Researcher: The target is methionine aminopeptidase A from bacteria, an enzyme that trims the first methionine from new proteins. The site poses a mixed problem: a pocket with acidic residues deep inside, aromatic and greasy walls around them, and a polar rim with a lysine. A binder has to satisfy charge and bury grease within a few residues of each other. Ours is a nanobody, and both chains are numbered sequentially from their first residue.

Target sequence: MGDTITLLSRREIEKMRQAGQLAAALLDHLAPMVQPGITTLELNDEAEKWTKAHGAISAPLGYNGFPKSICTSINEVICHGIPHRKRVLQAGDIINVDVTPIVDGYHGDCSRTFFVGTPSPVAEKLVKVTEECLRLGIEAVKPGGKIGDIGAAIQSHAEAQGFSVVRDFVGHGISKIFHTAPQIPHYGKAGKGKRLRPGMVFTIEPMINEGTWEAVLLDDGWTAITKDGKLSAQFEHTIAVTEDGVEILTLGE

Starting nanobody: QVQLVESGGGLVQAGGSLRLSCAASGFIFSNYRMRWYRQAPGKEREWVAAIESDDGDTYYADSVKGRFTISRDNAKNTVYLQMNSLKPEDTAVYYCNVEAIVFKGMLKDYWGQGTQVTVSA

Folding the sequences together gives this model.
Amino acid sequence: MGDTITLLSRREIEKMRQAGQLAAALLDHLAPMVQPGITTLELNDEAEKWTKAHGAISAPLGYNGFPKSICTSINEVICHGIPHRKRVLQAGDIINVDVTPIVDGYHGDCSRTFFVGTPSPVAEKLVKVTEECLRLGIEAVKPGGKIGDIGAAIQSHAEAQGFSVVRDFVGHGISKIFHTAPQIPHYGKAGKGKRLRPGMVFTIEPMINEGTWEAVLLDDGWTAITKDGKLSAQFEHTIAVTEDGVEILTLGE
Amino acid sequence: QVQLVESGGGLVQAGGSLRLSCAASGFIFSNYRMRWYRQAPGKEREWVAAIESDDGDTYYADSVKGRFTISRDNAKNTVYLQMNSLKPEDTAVYYCNVEAIVFKGMLKDYWGQGTQVTVSA
């Protein structure tokens, strides 16, 4: 049985970095639009227009039948919210905007959770803790370490803050293929799982819930919501394992 | 489109052997962990064995350890279950399984149609 996880070359990682930088720039572009009164369809249409103008393609559009260019996930929506003309942002909402431009065949997968106006105290805490979870998960990436180190770091922090980690969705390998090995659970035990090797490229994208970790898939076949109707937040980066640590490909600049 | 097709089931006497095969298509086979499950009449589907994609490590349910061997051939996109020292309790429909990401981290289980194994006393 051979090694089945693709290790990207320096040139391929440079291409991934270019795609990742564009993903970060797209989120920067959309951020000022995240205001009460805007629809999620307006966010989608601007994202698609901007992506095309920059010579890129939106990976989600048409992927296994997904009908829009980005995902927009509000409040109790864990992920994969479908942009819609009737979904209007309200003051106090939180919204995850998840983008994946393809540049020269390479994917940059990135998301952020934004506040719409002034958040409630619990929403503010949840979003900050979720971003910290992503940071801690990324910091756990070391060559020679294990995939389980990532999920352990995320889960430990989220649960210490009184929150829970979604189990039904995982990070994933990414390059010219949108979704491939390895799977990156955001929960688990340190020292378990596959060894991390330089040249591996994957997403880390924790979804952290205010209440129960359990999810319910809606009848549209895409939208996942919290089982208890409480808030969920997410942040995502695409990263590469390097010879001496980790590089965030979707950092921006 | 992910497809899994099991074969190799049949009727065998207790103590005998069978080798099950599962042909896979519609995904990059070498990148995914493969599993066997089984379901006896009136019972819930239960996990039997798994084989990792990366290091080829294998794992077994206690009820089959030492008797069953899971293996894979990445060139043929096929996973196997060698079943030795079969017992009547092994009678079940055996299913091949892969858990794959369908969209932005969403995991979905794909199942074959199953192959019947019947072990007579």

Modeller: Everything I describe, structures and effects alike, is computed by a structure prediction model; nobody has measured binding.

Researcher: Take asparagine 31 to tyrosine, in the first binding loop, with lysine 104 to tyrosine, in the third. Asn31 packs against the target's Ala181. Lys104 forms salt bridges with the target's Asp98 and Asp109, hydrogen-bonds to Thr100, and lies against His80 and Phe178. Weaker or stronger: the binder with both changes?

Modeller: Weaker, by prediction, so the starting design remains the best design so far. The model cannot place this variant reliably, so there are no new contacts to read. A likely reason is that tyrosine lacks the positive charge that lysine 104 offers the two aspartates.

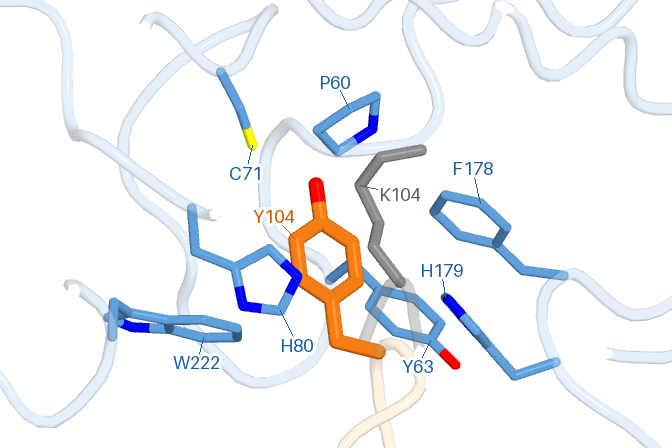
Lysine 104 to tyrosine, with the old side chain gray, the new one orange and target residues blue, including His80, Phe178 and Trp222. Dashes in these pictures mark polar contacts in a single prediction; the discussion ignores those that don't recur across predictions.

Researcher: Next, two changes in the third loop: glutamate 99 to leucine and isoleucine 101 to leucine. Glu99 makes a backbone hydrogen bond to the target's Gln183, and Ile101 packs on Val170, His172, His179 and Gln183. Rate the pair as a modification to the binder's binding.

Modeller: Harmful, most likely, and neither change is kept. Again the model gives no dependable placement. Leucine is as greasy as isoleucine but shaped differently, which may matter at 101; the pair doesn't show which change costs more.

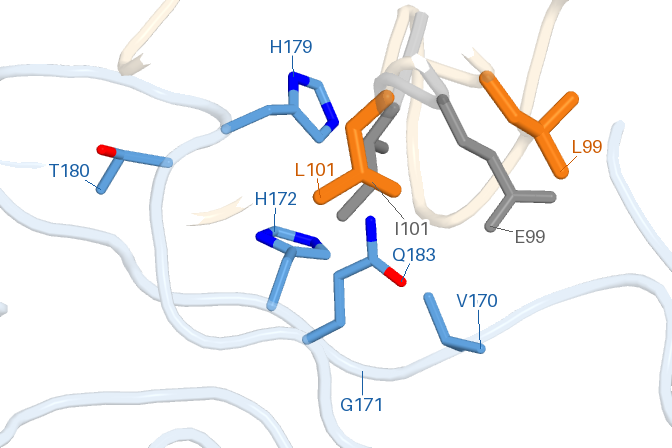
Glutamate 99 to leucine and isoleucine 101 to leucine, near target residues Val170, His172, His179 and Gln183.

Researcher: Now a step of four: asparagine 31 to aspartate, serine 53 to aspartate, aspartate 54 to histidine, and lysine 108 to arginine. Asn31 packs on the target's Ala181. In the second loop, Ser53 only grazes Met1 and Thr4, while Asp54 packs on Lys194. Lys108, late in the third loop, has no steady contact. Should I expect this to leave binding to the target intact, or change it?

Modeller: Change it, for the better, according to the prediction. All four changes carry forward. Asp31 now hydrogen-bonds to the target's Thr180 and stays on Ala181, Asp53 forms a salt bridge with Lys194, and His54 still packs on that lysine. Arg108 makes only marginal contact with Leu217 and Gly221. Elsewhere, binder Ile28 gains Ile177, while Glu99 loses its hydrogen bond to Gln183 and Ile101 loses His172. The new charge pairing at 53 probably helps, though the four are not separated.

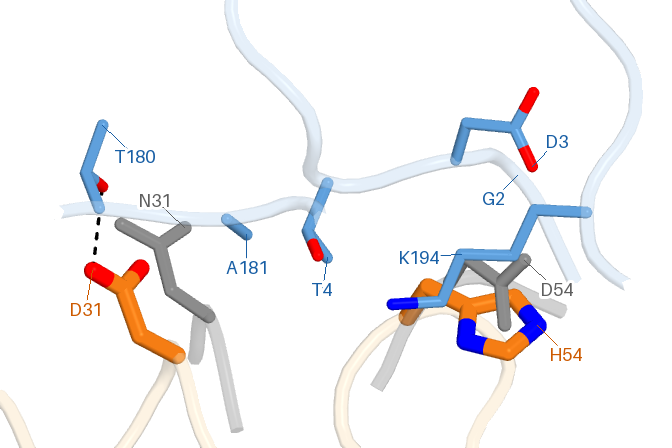
Asparagine 31 to aspartate and aspartate 54 to histidine, near target residues Asp3, Thr4, Thr180, Ala181 and Lys194.

Researcher: From there, aspartate 31 to asparagine, histidine 54 to serine, glutamate 99 to aspartate, and glycine 105 to serine. Asp31 and His54 hold the contacts you just gave, Glu99 is only marginally in touch with the target's Gln183, and Gly105 pairs backbone to backbone with Val170. Explain whether this variant gains or loses affinity for the target compared with the best design so far.

Modeller: It loses affinity, by a large predicted margin, and the best design so far stands. No trustworthy pose comes back. Serine is much smaller than histidine and may leave position 54 underfilled, but any of the four could contribute.

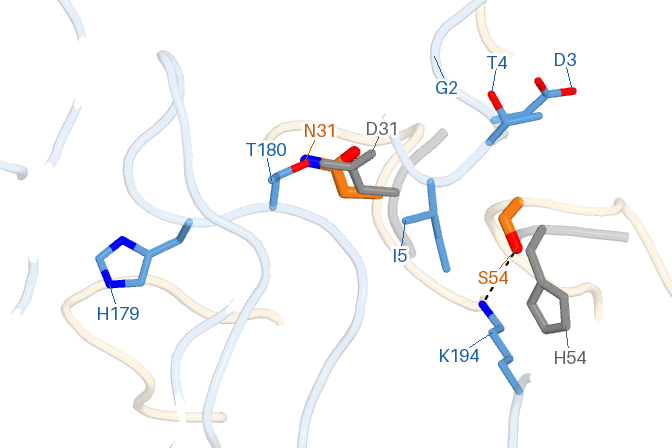
Aspartate 31 to asparagine and histidine 54 to serine, near target residues Asp3, Thr4, Thr180 and Lys194.

Researcher: Consider isoleucine 28 to arginine, at the first loop, and methionine 106 to arginine, in the third. Ile28 packs on the target's Ile177; Met106 packs on His80, Phe169 and Trp222. Would you kindly tell me whether this variant is a gain or a loss for binding, in your view?

Modeller: Seemingly a loss, on the prediction, and both changes are dropped. This one is placed well enough to read. Arg28 has only slight contact with the target's Thr6, Ile177 and Thr180. Arg106 keeps Phe169 and hydrogen-bonds to the backbone of Gly221, but His80 and Trp222 are gone. Charged side chains probably fit these greasy contacts poorly.

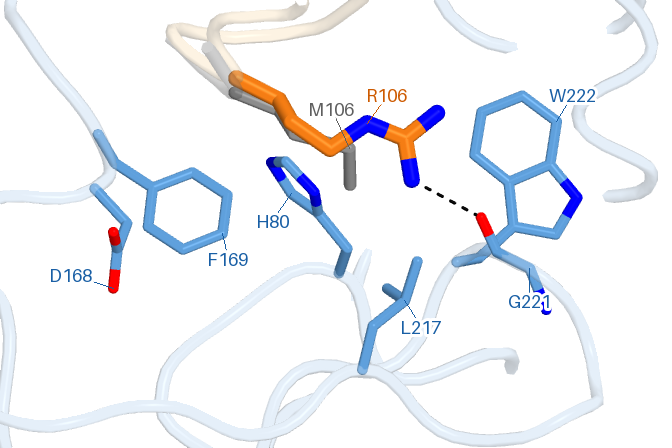
Methionine 106 to arginine, near target residues His80, Phe169, Gly221 and Trp222.

Researcher: Another four: aspartate 31 to serine, histidine 54 to tyrosine, phenylalanine 103 to threonine, and methionine 106 to tyrosine. Asp31 bonds to the target's Thr180, His54 packs on Lys194, and Met106 sits on His80, Phe169 and Trp222. Phe103 fills a pocket of Pro60, Tyr63, Phe66, Cys71, His80 and Trp222. Would this make the binder better?

Modeller: Probably not; it looks far worse in the prediction, and nothing carries over. The variant has no reliable placement. Threonine is small and has no ring, so it likely leaves much of the pocket at 103 empty, although the other three changes may also hurt.

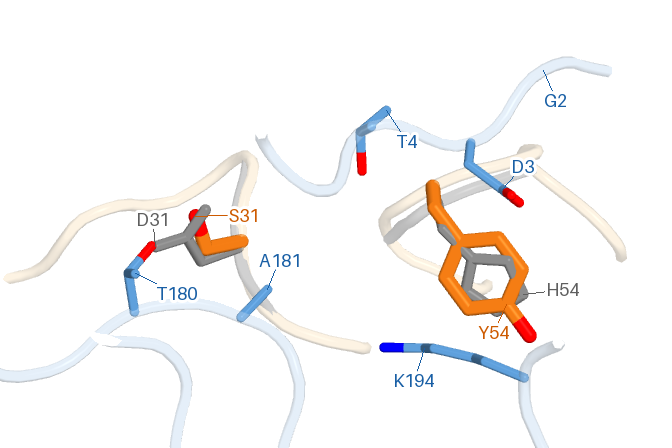
Histidine 54 to tyrosine and aspartate 31 to serine, laid onto the earlier design's pose, near target residues Asp3, Thr4, Thr180 and Lys194.

Researcher: Back in the third loop: glutamate 99 to valine and methionine 106 to leucine. Glu99 grazes the target's Gln183, and Met106 still covers His80, Phe169 and Trp222. Weaker or stronger: the binder with these two changes?

Modeller: Stronger, and by a wide predicted margin; both carry forward. Val99 touches Gln183 as lightly as before, and Leu106 keeps His80 and Phe169 but gives up Trp222. Around them, binder His54 moves from Lys194 to Asp3, Ile101 regains His172, and Phe103 adds Phe178. These modest shifts don't explain so large a gain.

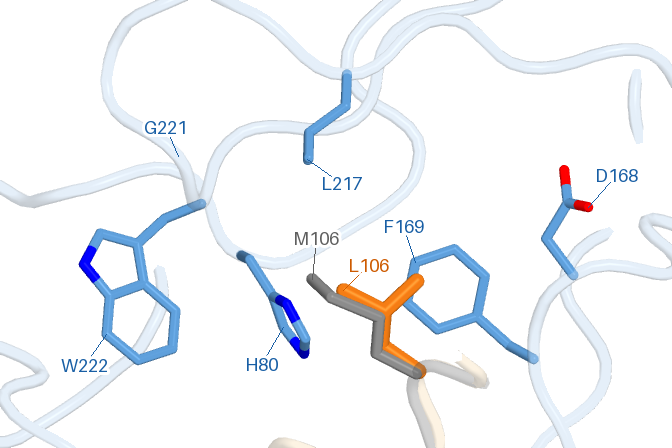
Methionine 106 to leucine, near target residues His80, Phe169 and Trp222.

Researcher: Then aspartate 31 to leucine with leucine 107 to methionine. Asp31 now hydrogen-bonds to the target's Thr180 and to the backbone of Ala181. Leu107 pairs backbone to backbone with Asp168 and packs on Val170. Rate the pair as a modification to the binder's binding.

Modeller: Harmful, most likely, and severely so; the best design so far is unchanged. The model finds no secure pose. Leucine's side chain cannot hydrogen-bond, so the polar contacts at 31 are probably lost. What methionine 107 does by itself remains open.

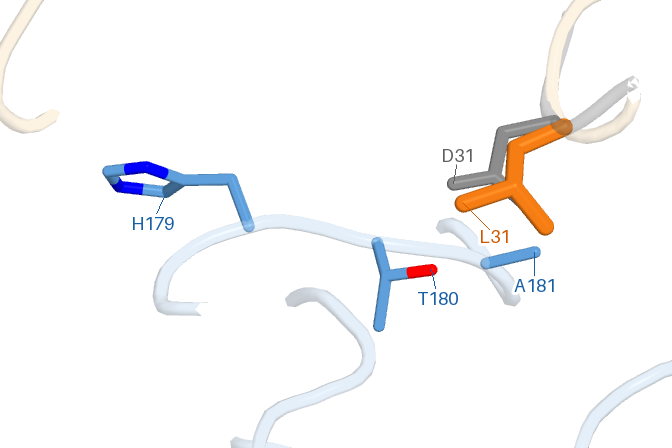
Aspartate 31 to leucine, laid onto the earlier design's pose, near target residues His179, Thr180 and Ala181.

Researcher: Try aspartate 53 to alanine with phenylalanine 103 to leucine. Asp53 holds its salt bridge with the target's Lys194, and Phe103 occupies the pocket from Pro60 to Trp222, including Phe178. Should I expect this to leave binding to the target intact, or change it?

Modeller: Change it, for the worse, and by a lot in the prediction. Neither change is kept, and the pose is not reliable. Alanine has no charge to offer Lys194, and leucine is smaller than phenylalanine and has no ring; either could plausibly account for the drop.

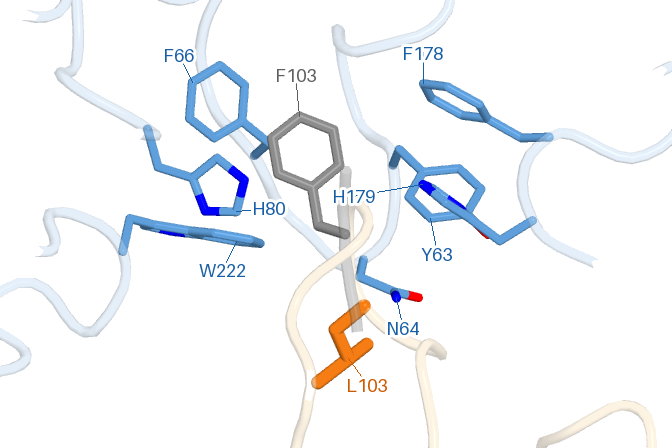
Phenylalanine 103 to leucine, laid onto the earlier design's pose, near target residues Tyr63, Phe66, His80, Phe178 and Trp222.

Researcher: Aspartate 55 to tyrosine, in the second loop, and lysine 104 to histidine. Asp55 forms a salt bridge with the target's Lys194; Lys104 keeps its bridges to Asp98 and Asp109 and its hydrogen bond to Thr100. Explain whether this variant gains or loses affinity for the target compared with the best design so far.

Modeller: It loses affinity, heavily, if the prediction holds, and both changes are discarded. The variant cannot be placed with confidence. Histidine is shorter than lysine and less reliably charged, so it is probably a poor partner for two aspartates; tyrosine 55 also gives up a negative charge.

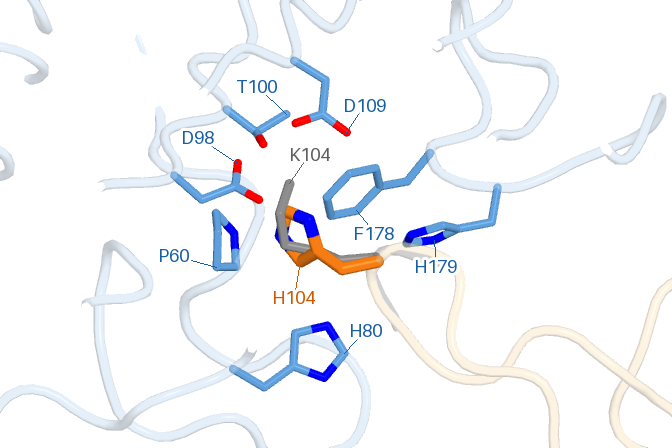
Lysine 104 to histidine, near target residues Asp98, Thr100, Asp109 and Phe178.

Researcher: Two neighbours in the first loop: serine 30 to aspartate and aspartate 31 to serine. Ser30 packs on the target's Gly2, and Asp31 bonds to Thr180 and the backbone of Ala181. Would you kindly tell me whether this variant is a gain or a loss for binding, in your view?

Modeller: Seemingly a loss, and a large one by prediction, so the best design so far holds its place. There is no firm pose to inspect. The pair still carries one aspartate, but one position over, which suggests that where the charge sits matters.

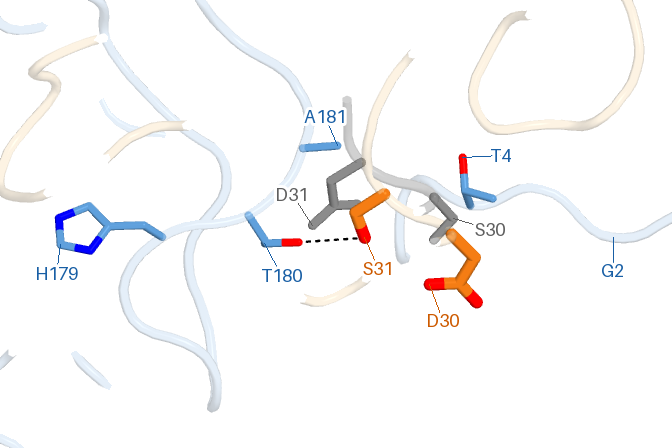
Serine 30 to aspartate and aspartate 31 to serine, near target residues Gly2, Thr180 and Ala181.

Researcher: Phenylalanine 103 to histidine and leucine 107 to tyrosine. Phe103 is in its aromatic pocket, and Leu107 is on the target's Val170 with its backbone pairing to Asp168. Would this make the binder better?

Modeller: Probably not; it looks far worse in the prediction, and neither change survives. The placement is again uncertain. Histidine keeps a ring, but a smaller and more polar one, likely less at home among greasy walls. Tyrosine 107 may add to the damage.

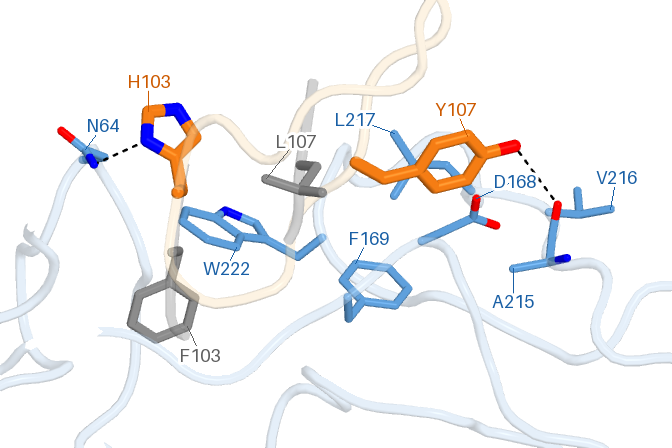
Phenylalanine 103 to histidine and leucine 107 to tyrosine, near target residues Asn64, Asp168, Phe169 and Trp222.

Researcher: Alanine 100 to valine and leucine 106 to methionine, both in the third loop. Ala100 has no steady contact with the target, and Leu106 packs on His80 and Phe169. Weaker or stronger: the binder with these changes?

Modeller: Stronger, the model predicts, and both carry forward. Val100 still has no steady contact. Met106 keeps His80 and Phe169 and recovers Trp222, perhaps because methionine is longer than leucine. Binder Ile101 regains Gln183 but loses His172, and Phe103 loses Phe178 and its backbone hydrogen bond to His80. The contacts don't settle which change deserves the credit.

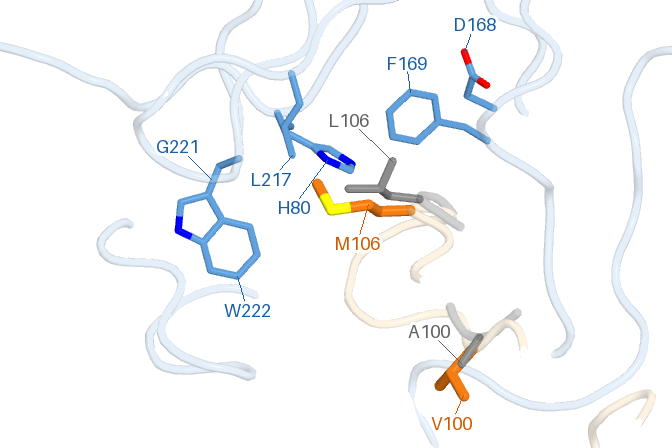
Leucine 106 to methionine and alanine 100 to valine, near target residues His80, Phe169 and Trp222.

Researcher: Phenylalanine 103 to glycine and glycine 105 to leucine. Phe103 packs on the target's Pro60, Tyr63, Phe66, Cys71, His80 and Trp222, and Gly105 pairs backbone to backbone with Val170. Rate the pair as a modification to the binder's binding.

Modeller: Harmful, most likely, and strongly; the best design so far stays. No pose can be trusted here. Glycine has no side chain to fill the pocket, which probably matters, and leucine 105 adds bulk where there was none.

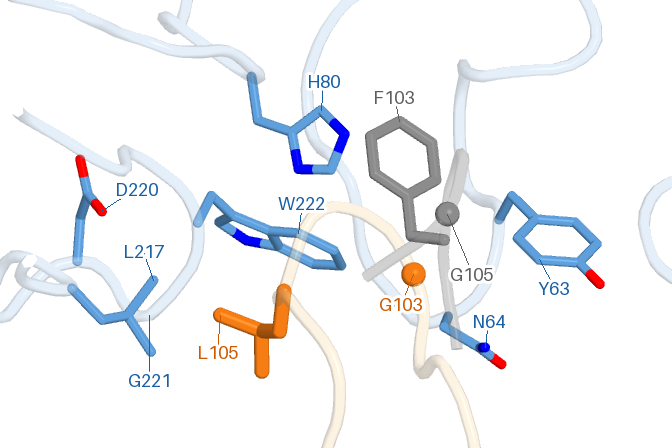
Phenylalanine 103 to glycine and glycine 105 to leucine, laid onto the earlier design's pose, near target residues Tyr63, His80 and Trp222.

Researcher: Serine 30 to leucine, isoleucine 101 to valine, lysine 104 to phenylalanine, and glycine 105 to arginine. Ser30 packs on the target's Gly2, Ile101 on Val170, His179 and Gln183. Lys104 bridges to Asp98 and Asp109, and Gly105 pairs with Val170. Should I expect this to leave binding to the target intact, or change it?

Modeller: Change it, for the worse, with a large predicted drop. None of the four is adopted, and the pose is unreliable. Phenylalanine can pack but cannot answer the charge of two aspartates, a likely cost at 104. The other changes can't be cleared of blame.

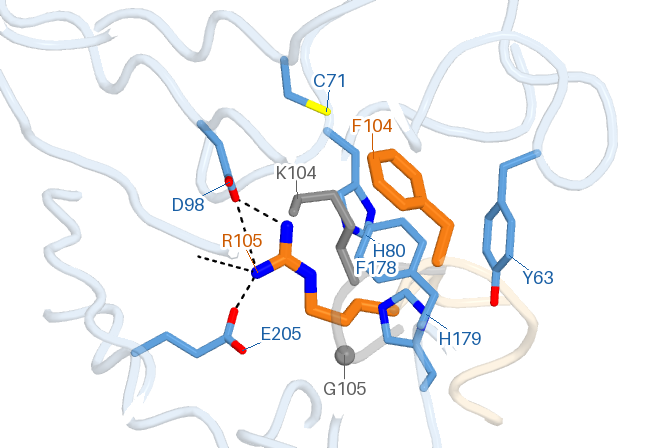
Lysine 104 to phenylalanine and glycine 105 to arginine, near target residues His80, Asp98, Phe178 and Glu205.

Researcher: Aspartate 31 to glutamate, tyrosine 32 to arginine, aspartate 53 to valine, and phenylalanine 103 to tyrosine. Asp31 bonds to the target's Thr180 and Ala181, Tyr32 barely reaches Gln183, Asp53 bridges to Lys194, and Phe103 fills its pocket. Explain whether this variant gains or loses affinity for the target compared with the best design so far.

Modeller: It loses affinity, by a large predicted margin, and all four are rejected. The model has no confident placement for it. Valine cannot form the salt bridge to Lys194, which likely hurts. Glutamate and tyrosine are closer substitutes, and their share is unclear.

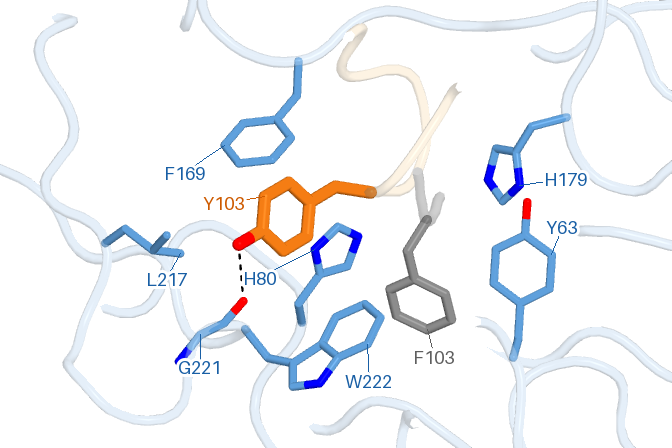
Phenylalanine 103 to tyrosine, near target residues Tyr63, His80, Phe169 and Trp222.

Researcher: Which design is best overall?

Modeller: The one that gained valine 100 and methionine 106. Against the start, it also carries aspartate 31, aspartate 53, histidine 54, valine 99 and arginine 108; position 106 is back to its original methionine. It is predicted to bind far better than the starting design.

Final nanobody: QVQLVESGGGLVQAGGSLRLSCAASGFIFSDYRMRWYRQAPGKEREWVAAIEDHDGDTYYADSVKGRFTISRDNAKNTVYLQMNSLKPEDTAVYYCNVVVIVFKGMLRDYWGQGTQVTVSA

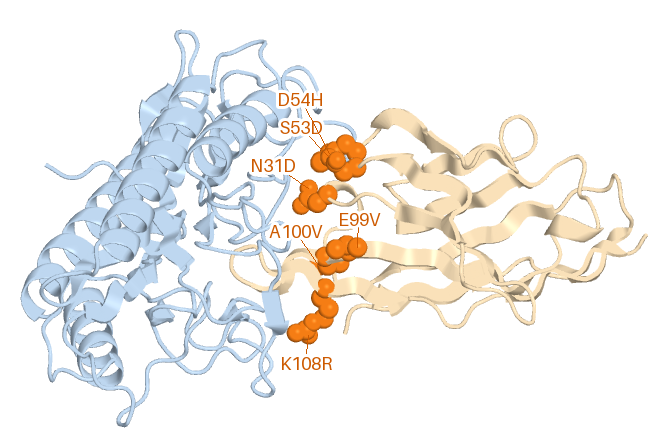
The whole final complex, with the target pale blue, the binder pale orange, and side chains that differ from the start as orange spheres.

Researcher: So what does this target want from a binder?

Modeller: The predictions favor a third loop that carries both grease and charge. Phenylalanine 103 fills the aromatic pocket; threonine, leucine, histidine, glycine and tyrosine there all came with large losses. Lysine 104 meets Asp98 and Asp109, and no aromatic replacement, histidine included, held up. Around them, isoleucine 101, methionine 106 and leucine 107 supply greasy contacts. Leucine at 106 is also tolerated, but arginine and tyrosine appeared only in losing variants. Glycine 105 is best left without a side chain.

Researcher: And the rim?

Modeller: It favors aspartate at 31, facing Thr180 and Ala181, and aspartate at 53, facing Lys194. Histidine 54 suits the stretch from Gly2 to Ile5, and aspartate 55 is worth keeping. Avoid removing these acids, putting charge at 28 or 106, or adding bulk at 105. Valines 99 and 100 belong to the best design, but their contacts don't explain why. Every step combined changes, so these are patterns across variants, not proof for any single residue.